# Side-chain swaps in a minibinder against a Dyella general stress protein

The starting design was a 73-residue minibinder that laid its second and third helices against the target, a general stress protein from Dyella with an FMN-binding split barrel domain.

Target sequence: MTPHQYLEQARAIVANCELCFVLTPNDGEVNARVVQHLKVDDDLSVQFMTSRKTRKIRELTRAGSLSLTFLDEPGRSYVTLGGDAMVSDDPAVKEALWRETLRLWFPEGPHHPDVVAVTCRPRWIELWSLRRGIAPEPKGLNSIRLVQGSHGWETTVTSPPDAGEVHLLEPADVAETPSD

Starting binder: MRSGPMTYEEFQREFEIIKKRFENGEISVAELIRLVHELILEFVETNNGGEDFYDFMFAVQFPKVERIIEAKR

Predicted structure:
């Protein structure tokens, strides 16, 4: 499958999802919460709306980045993507994204100064799918990874760490460790 | 008037009442949205919920409300 074919598969998986988790970096940790994604472009750029006063906005603005994950449980499929975070309060951008059901969240409408549009422009995309036969060796433990290169999307396969680099802790390895 | 935190079962019952009123033509789309917004606020506030609880409830209810509106067309 070509990188473009994998991108089309990832778009199809995302189209089956009503919600996503937005993951934001925070001092070496990751915070996550559910959002309603509003627009998904052909390159899997994703847009949603939220309040500028929220923790997610502070974190993604400080980082300049965010990740999103999409679970299609009936399809036994998932997509995770991440890249550049862009926040806009431009009235034209907000109006283009606005749906009247968003008054559920923002009763004052799109022009309230707290309402912002967030765009994630992915630098990488990972996908896995039993329904679509996307379960790379060994035994489907890997995912397909798309990475932006100088000539477009490039395909890689995520791999487990080299077995020589992974050391599983044994009870004896931790039971005799001196404490401070 | 509620004397304690709203349970999720109580939230679901109140949501269903609002939904039936809309399906029966008793309230408009704008009233449906307003009443569900107020119900979410009550649910989160009576449970001392914070930002993430508000975000979760609005995100989860949004596609349900859209389906209810589309189904009436």
């Amino acid at each position: 499958m070509t990188p473009h074919q994998y991108l089309e598969q990832a778009r199809a998986i995302v189209a089956n999802c009503e919600l996503c988790f937005v993951l934001t970096p925070n001092d070496g940790e990751v915070n996550a919460r559910v959002v309603q994604h509003l627009k998904v472009d052909d390159d899997l750029s994703v847009q949603f709306m939220t309040s500028r006063k929220t923790r997610k906005i502070r974190e993604l603005t400080r980082a300049g980045s965010l990740s999103l994950t999409f679970l299609d449980e009936p399809g036994r499929s998932y997509v995770t993507l991440g890249g550049d975070a862009m926040v806009s309060d431009d009235p034209a951008v907000k109006e283009a994204l606005w749906r009247e059901t968003l008054r559920l969240w923002f009763p004052e409408g799109p022009h309230h100064p707290d309402v912002v549009a967030v765009t994630c422009r992915p630098r990488w995309i990972e996908l896995w799918s039993l329904r679509r036969g996307i379960a790379p060796e060994p035994k489907g433990l890997n995912s397909i990874r798309l990475v932006q290169g100088s000539h477009g999307w490039e395909t890689t396969v995520t791999s487990p760490p080299d077995a020589g680099e992974v050391h599983l802790l044994e009870p004896a390895d931790v039971a005799e460790t001196p404490s401070d | 008037m509620r004397s304690g935190p709203m349970t999720y079962e109580e939230f679901q019952r109140e949501f269903e009442i609002i939904k039936k009123r809309f399906e029966n033509g008793e309230i408009s789309v704008a009233e449906l949205i307003r009443l569900v917004h107020e119900l979410i606020l009550e649910f989160v506030e009576t449970n001392n919920g914070g930002e993430d609880f508000y975000d979760f409830m609005f995100a989860v209810q949004f596609p349900k409300v859209e389906r209810i509106i589309e189904a009436k067309r």

Helix 2 of the binder rested on the target around Leu104. Helix 3 ran from the target's basic Arg55 and Lys56, across a hydrophobic surface including Val34 and Trp105, to Arg99 and Glu18. All structures and binding effects here are model predictions, and experiments might show otherwise. Each mutant was made from, and compared with, the best binder so far, called the incumbent.

## E51R

Swapping Glu51 in binder helix 3 for arginine made predicted affinity much lower. The glutamate had lain against target Thr54 and Arg55 and hydrogen-bonded to the Arg55 backbone, whereas the mutant could not be placed reliably. A positive charge probably suited this basic patch poorly.

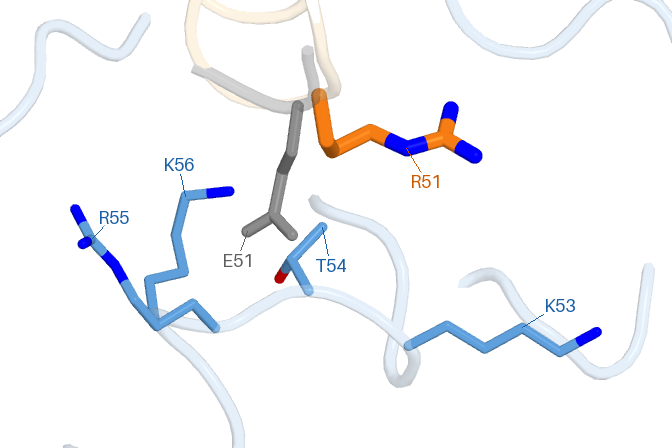
E51R overlaid on the earlier pose, with the old side chain gray, the new one orange, and target Lys53, Thr54, Arg55 and Lys56 blue. In every panel, a dashed line is a polar contact in that particular model; the text counts only contacts that most of the models share.

## V65G

The V65G mutant was predicted to bind far worse. Binder Val65, in helix 3, had touched target Thr101, and with glycine no dependable binding arrangement emerged. Glycine removes the side chain and loosens the backbone, so both packing and helix stability may have suffered.

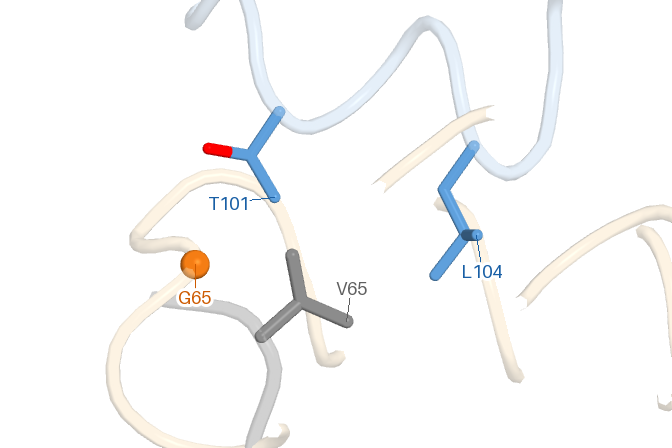
V65G superimposed on the earlier pose, beside target Thr101 and Leu104.

## R67A

Computed binding was essentially unchanged by R67A, and the swap was not kept. Binder Arg67 had formed a salt bridge from helix 3 to target Glu18. Alanine made no lasting contact, although binder Val60 now reached target Leu19. Either the bridge was worth little, as is common for exposed ion pairs, or the new packing offset its loss.

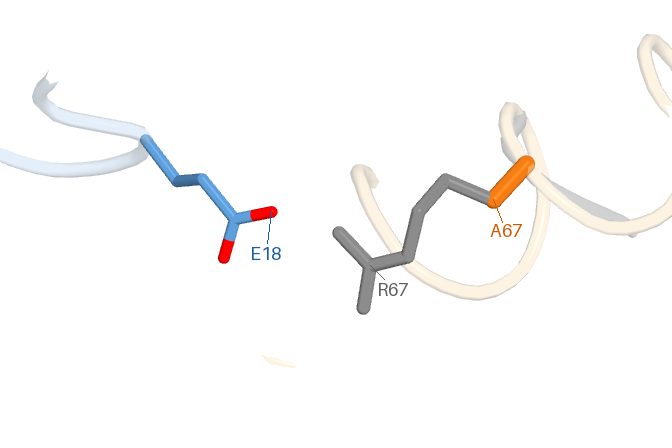
R67A with target Glu18.

## P63M

Methionine in place of binder Pro63 left predicted affinity about level. It retained proline's contact with target Glu18 and added Leu19, while binder Asp55 lost touch with target Trp105. Removing a proline from helix 3 and extending its reach brought no net advantage, so Pro63 stayed.

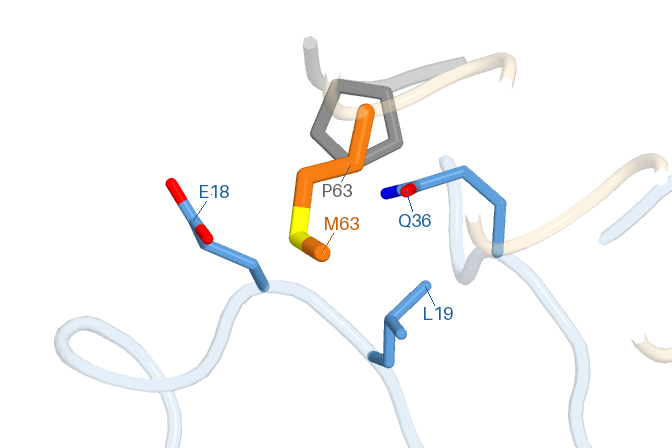
P63M near target Glu18, Leu19 and Gln36.

## D52Q

The calculation disfavored D52Q. Binder Asp52, early in helix 3, had made a salt bridge with target Arg55, but glutamine only grazed that residue and target Arg33. A neutral amide apparently could not replace a negative charge next to these arginines.

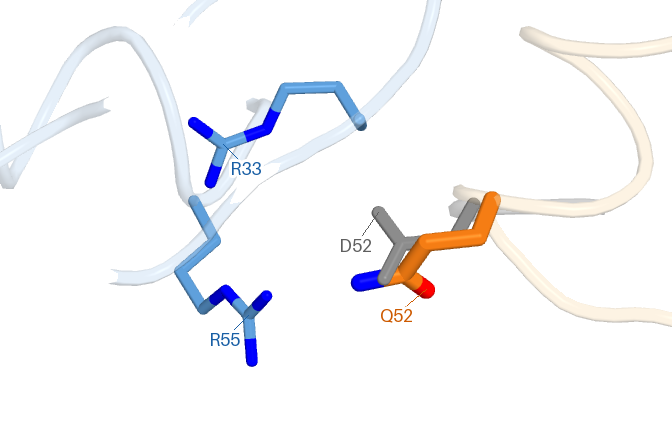
D52Q with target Arg33 and Arg55.

## F58H

The F58H swap in helix 3 was expected to reduce affinity. Binder Phe58 had nestled against target Leu104 and Trp105. Histidine kept both contacts and hydrogen-bonded to the Leu104 backbone. Elsewhere, binder Tyr54 gained a bond to the target's Trp105 backbone, and binder Ala59 lost target Val34. The added bonds may not have repaid the cost of stripping water from a more polar ring.

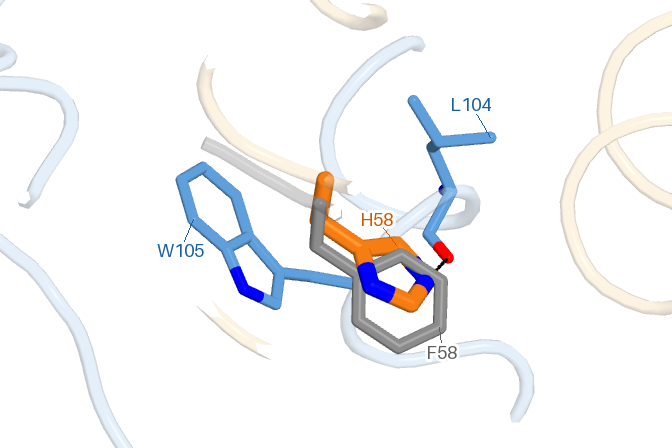
F58H beside target Leu104 and Trp105.

## E51L

Computed binding went down with E51L. Leucine lay against target Lys53 and Thr54 but lacked glutamate's packing and backbone hydrogen bond with target Arg55. A new bond from binder Asp55 to target Trp105 did not make up the difference. Together with E51R, this suggested that position 51 preferred a negative side chain, with a neutral one less harmful than a positive one.

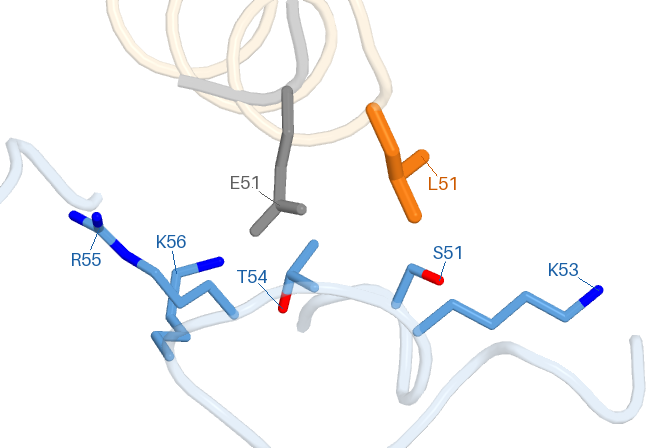
E51L among target Ser51, Lys53, Thr54, Arg55 and Lys56.

## D55S

Predicted affinity was lower for D55S. From helix 3, binder Asp55 had formed a salt bridge with target Lys56 and touched Trp105. Serine instead hydrogen-bonded to the backbone of target Val34. Binder Asp52 also gained contact with target Arg33, while binder Ala59 parted from Val34. The missing charge pair was a likely cause of the decline.

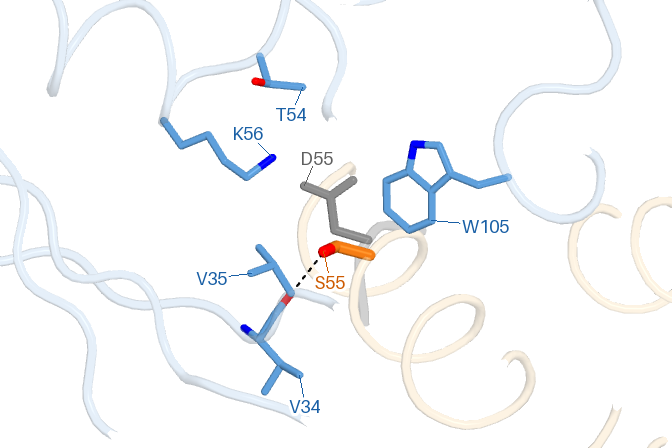
D55S with target Val34, Val35, Thr54, Lys56 and Trp105.

## I33E

I33E, in helix 2, was strongly disfavored by the calculation. Binder Ile33 had leaned on target Arg103 and Leu104, and the mutant's position on the target was uncertain. Although glutamate can pair with arginine, this site seemed to need nonpolar packing against the leucine and the arginine's hydrocarbon stem.

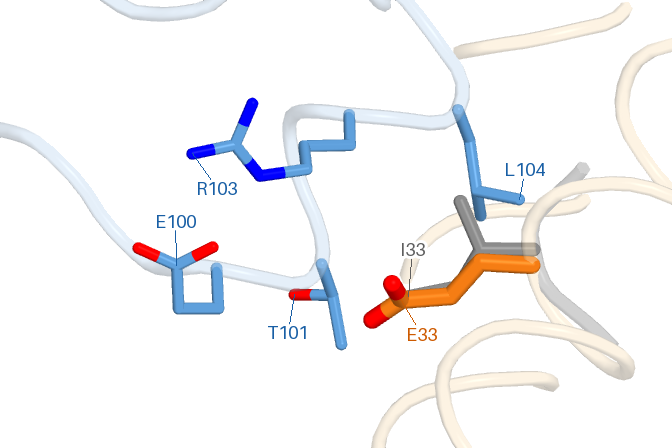
I33E near target Glu100, Thr101, Arg103 and Leu104.

## I69N

Computed binding fell sharply with I69N. Binder Ile69, late in helix 3, had only brushed target Thr101, yet the mutant gave no trustworthy complex. So slight a contact did not explain the loss. Isoleucine may have supported the binder's own fold, a role for which polar, weakly helix-forming asparagine is ill suited.

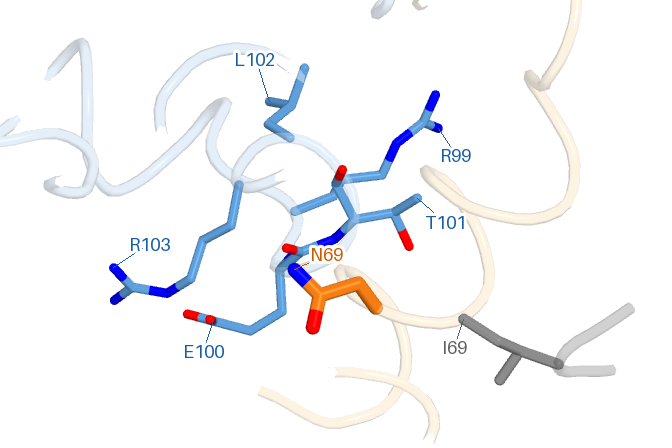
I69N overlaid on the earlier pose, alongside target residues Arg99 through Arg103.

## D55N

The D55N mutant was predicted to bind much worse. Asparagine kept roughly the shape of aspartate but lacked the charge that had paired with target Lys56, and no reliable placement was found. Both swaps at binder position 55 thus pointed to a need for the carboxylate, though the contacts did not reveal why asparagine cost more than serine.

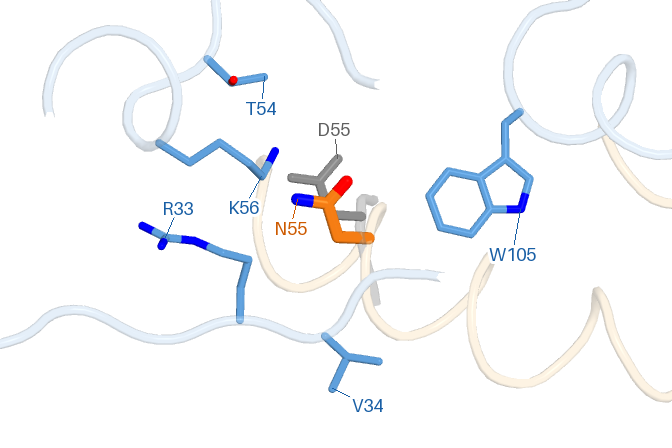
D55N with target Arg33, Val34, Thr54, Lys56 and Trp105.

## F56V

Shrinking binder Phe56 to valine lowered predicted affinity. Both side chains touched target Val34, but farther along helix 3, binder Val65 lost target Thr101. The local contacts offered little explanation. Valine's smaller surface or weaker preference for helices may have altered how the helix sat.

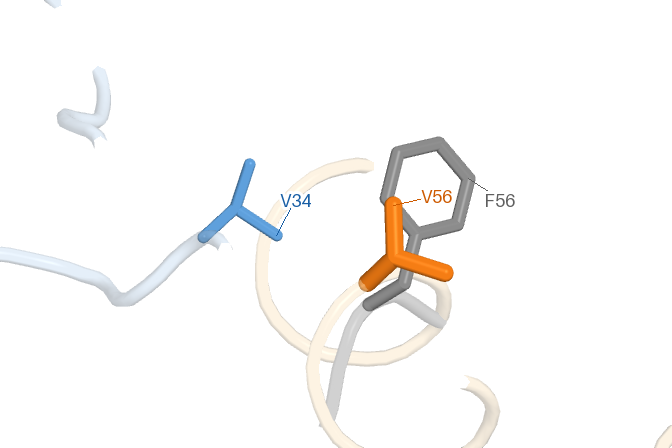
F56V beside target Val34.

## H37M

H37M was expected to reduce affinity greatly. Binder His37, in helix 2, had hydrogen-bonded to the backbone of target Leu104 and rested against Pro107. The mutant had no well-defined place on the target. Methionine's side chain cannot donate a hydrogen bond, which suggested that nonpolar contact alone was insufficient here.

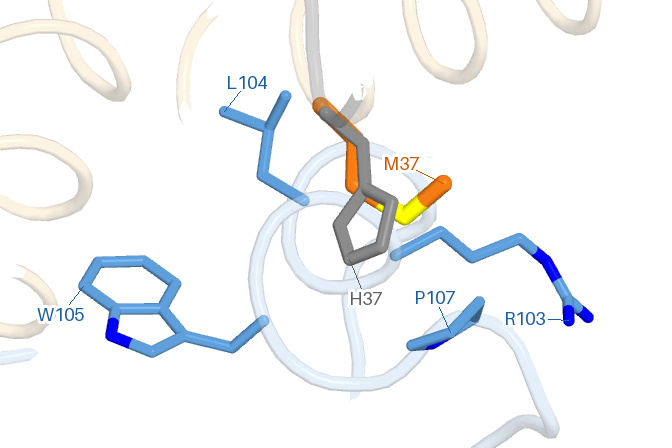
H37M near target Arg103, Leu104, Trp105 and Pro107.

## F62I

Predicted affinity was higher with F62I, and this mutant replaced the starting design as the incumbent. In helix 3, binder Phe62 had spread across target Gln36, Leu38, Arg99, Thr101 and Leu102. Isoleucine kept Thr101 and Leu102 and exchanged the others for Leu104 and Trp105.

Binder Val60 and Pro63 also gained contact with target Leu19, and binder Glu66 hydrogen-bonded to target Gln36, although binder Val65 lost target Thr101. The more compact hydrophobic side chain may have let the helix settle into a better fit.

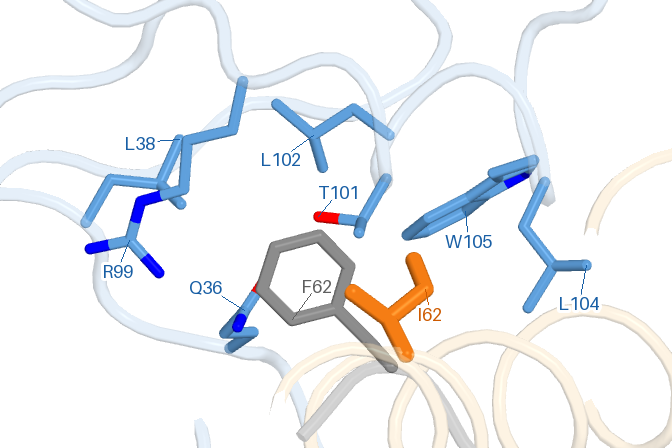
F62I among target Gln36, Leu38, Arg99, Thr101, Leu102, Leu104 and Trp105.

## H37R

Computed binding went up when H37R was added to F62I, and the double mutant became the incumbent. Arginine preserved histidine's bond to the target's Leu104 backbone and its contact with Pro107. It also pressed against Leu104 and bonded to the backbone of target Trp105.

Binder Val65 gained contact with target Leu104, while binder Ile40, Asp55 and Phe56 lost their packing against target Leu104, Trp105 and Val34, respectively. Read alongside H37M, the result suggested that hydrogen-bond donation mattered here, with the longer arginine able to reach more backbone carbonyls.

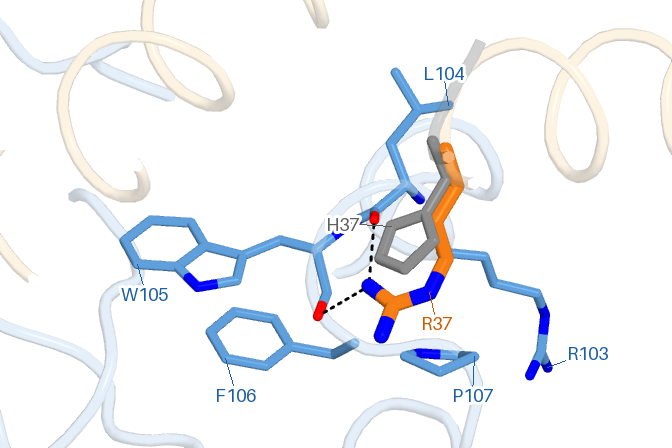
H37R alongside target residues Arg103 through Pro107.

## F56Y

The F56Y mutant was predicted to bind about as well as the incumbent and was not carried forward. Neither ring held a persistent contact with the target, though binder Asp55 regained target Trp105. The added hydroxyl apparently had little to do. Given the earlier F56V result, aromatic bulk may have mattered here for reasons other than direct contact.

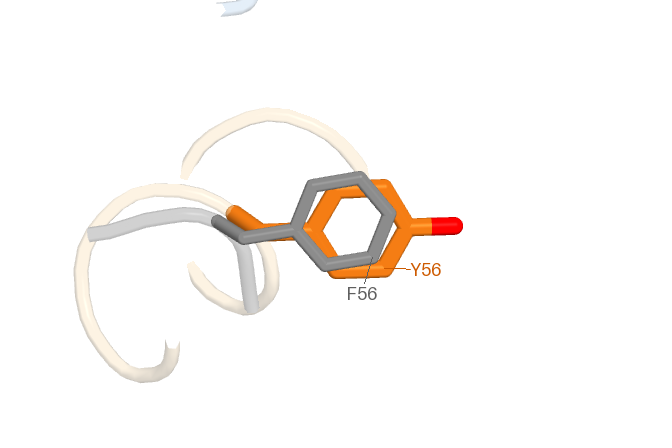
F56Y, with no target residue near enough to be drawn.

## The resulting design: F62I/H37R

The best design overall carried F62I/H37R. It was predicted to bind far better than the starting design, and its interface was modelled with confidence.

Final binder: MRSGPMTYEEFQREFEIIKKRFENGEISVAELIRLVRELILEFVETNNGGEDFYDFMFAVQIPKVERIIEAKR

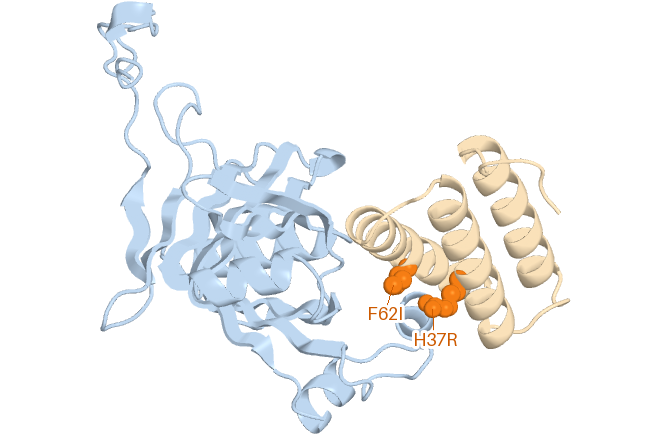
The whole final complex, with the target pale blue, the binder pale orange and the F62I/H37R side chains as orange spheres.

## What this target wants from a binder

The predictions favored hydrophobic side chains around the target's Thr101 to Trp105 stretch, supplied by binder Ile33, Val36, Phe58, Ile62 and Val65, all of which touched target Leu104 in the final design. Isoleucine was preferred to phenylalanine at position 62. Beside this cluster, position 37 did best with arginine, a long hydrogen-bond donor that reached the target backbone.

Near target Arg55 and Lys56, the calculation favored acidic residues, especially binder Asp55. Binder Glu51 and Asp52 also outperformed their replacements, although neither was among the final design's steady contacts. Binder Glu66 paired with target Arg99 but was never varied, while positions 63 and 67 each tolerated the swap tried.

The predictions argued against removing the binder's negative charges at 51, 52 or 55, putting polar residues at 33, 58 or 69, losing the donor at 37, or shrinking position 56 to valine or 65 to glycine.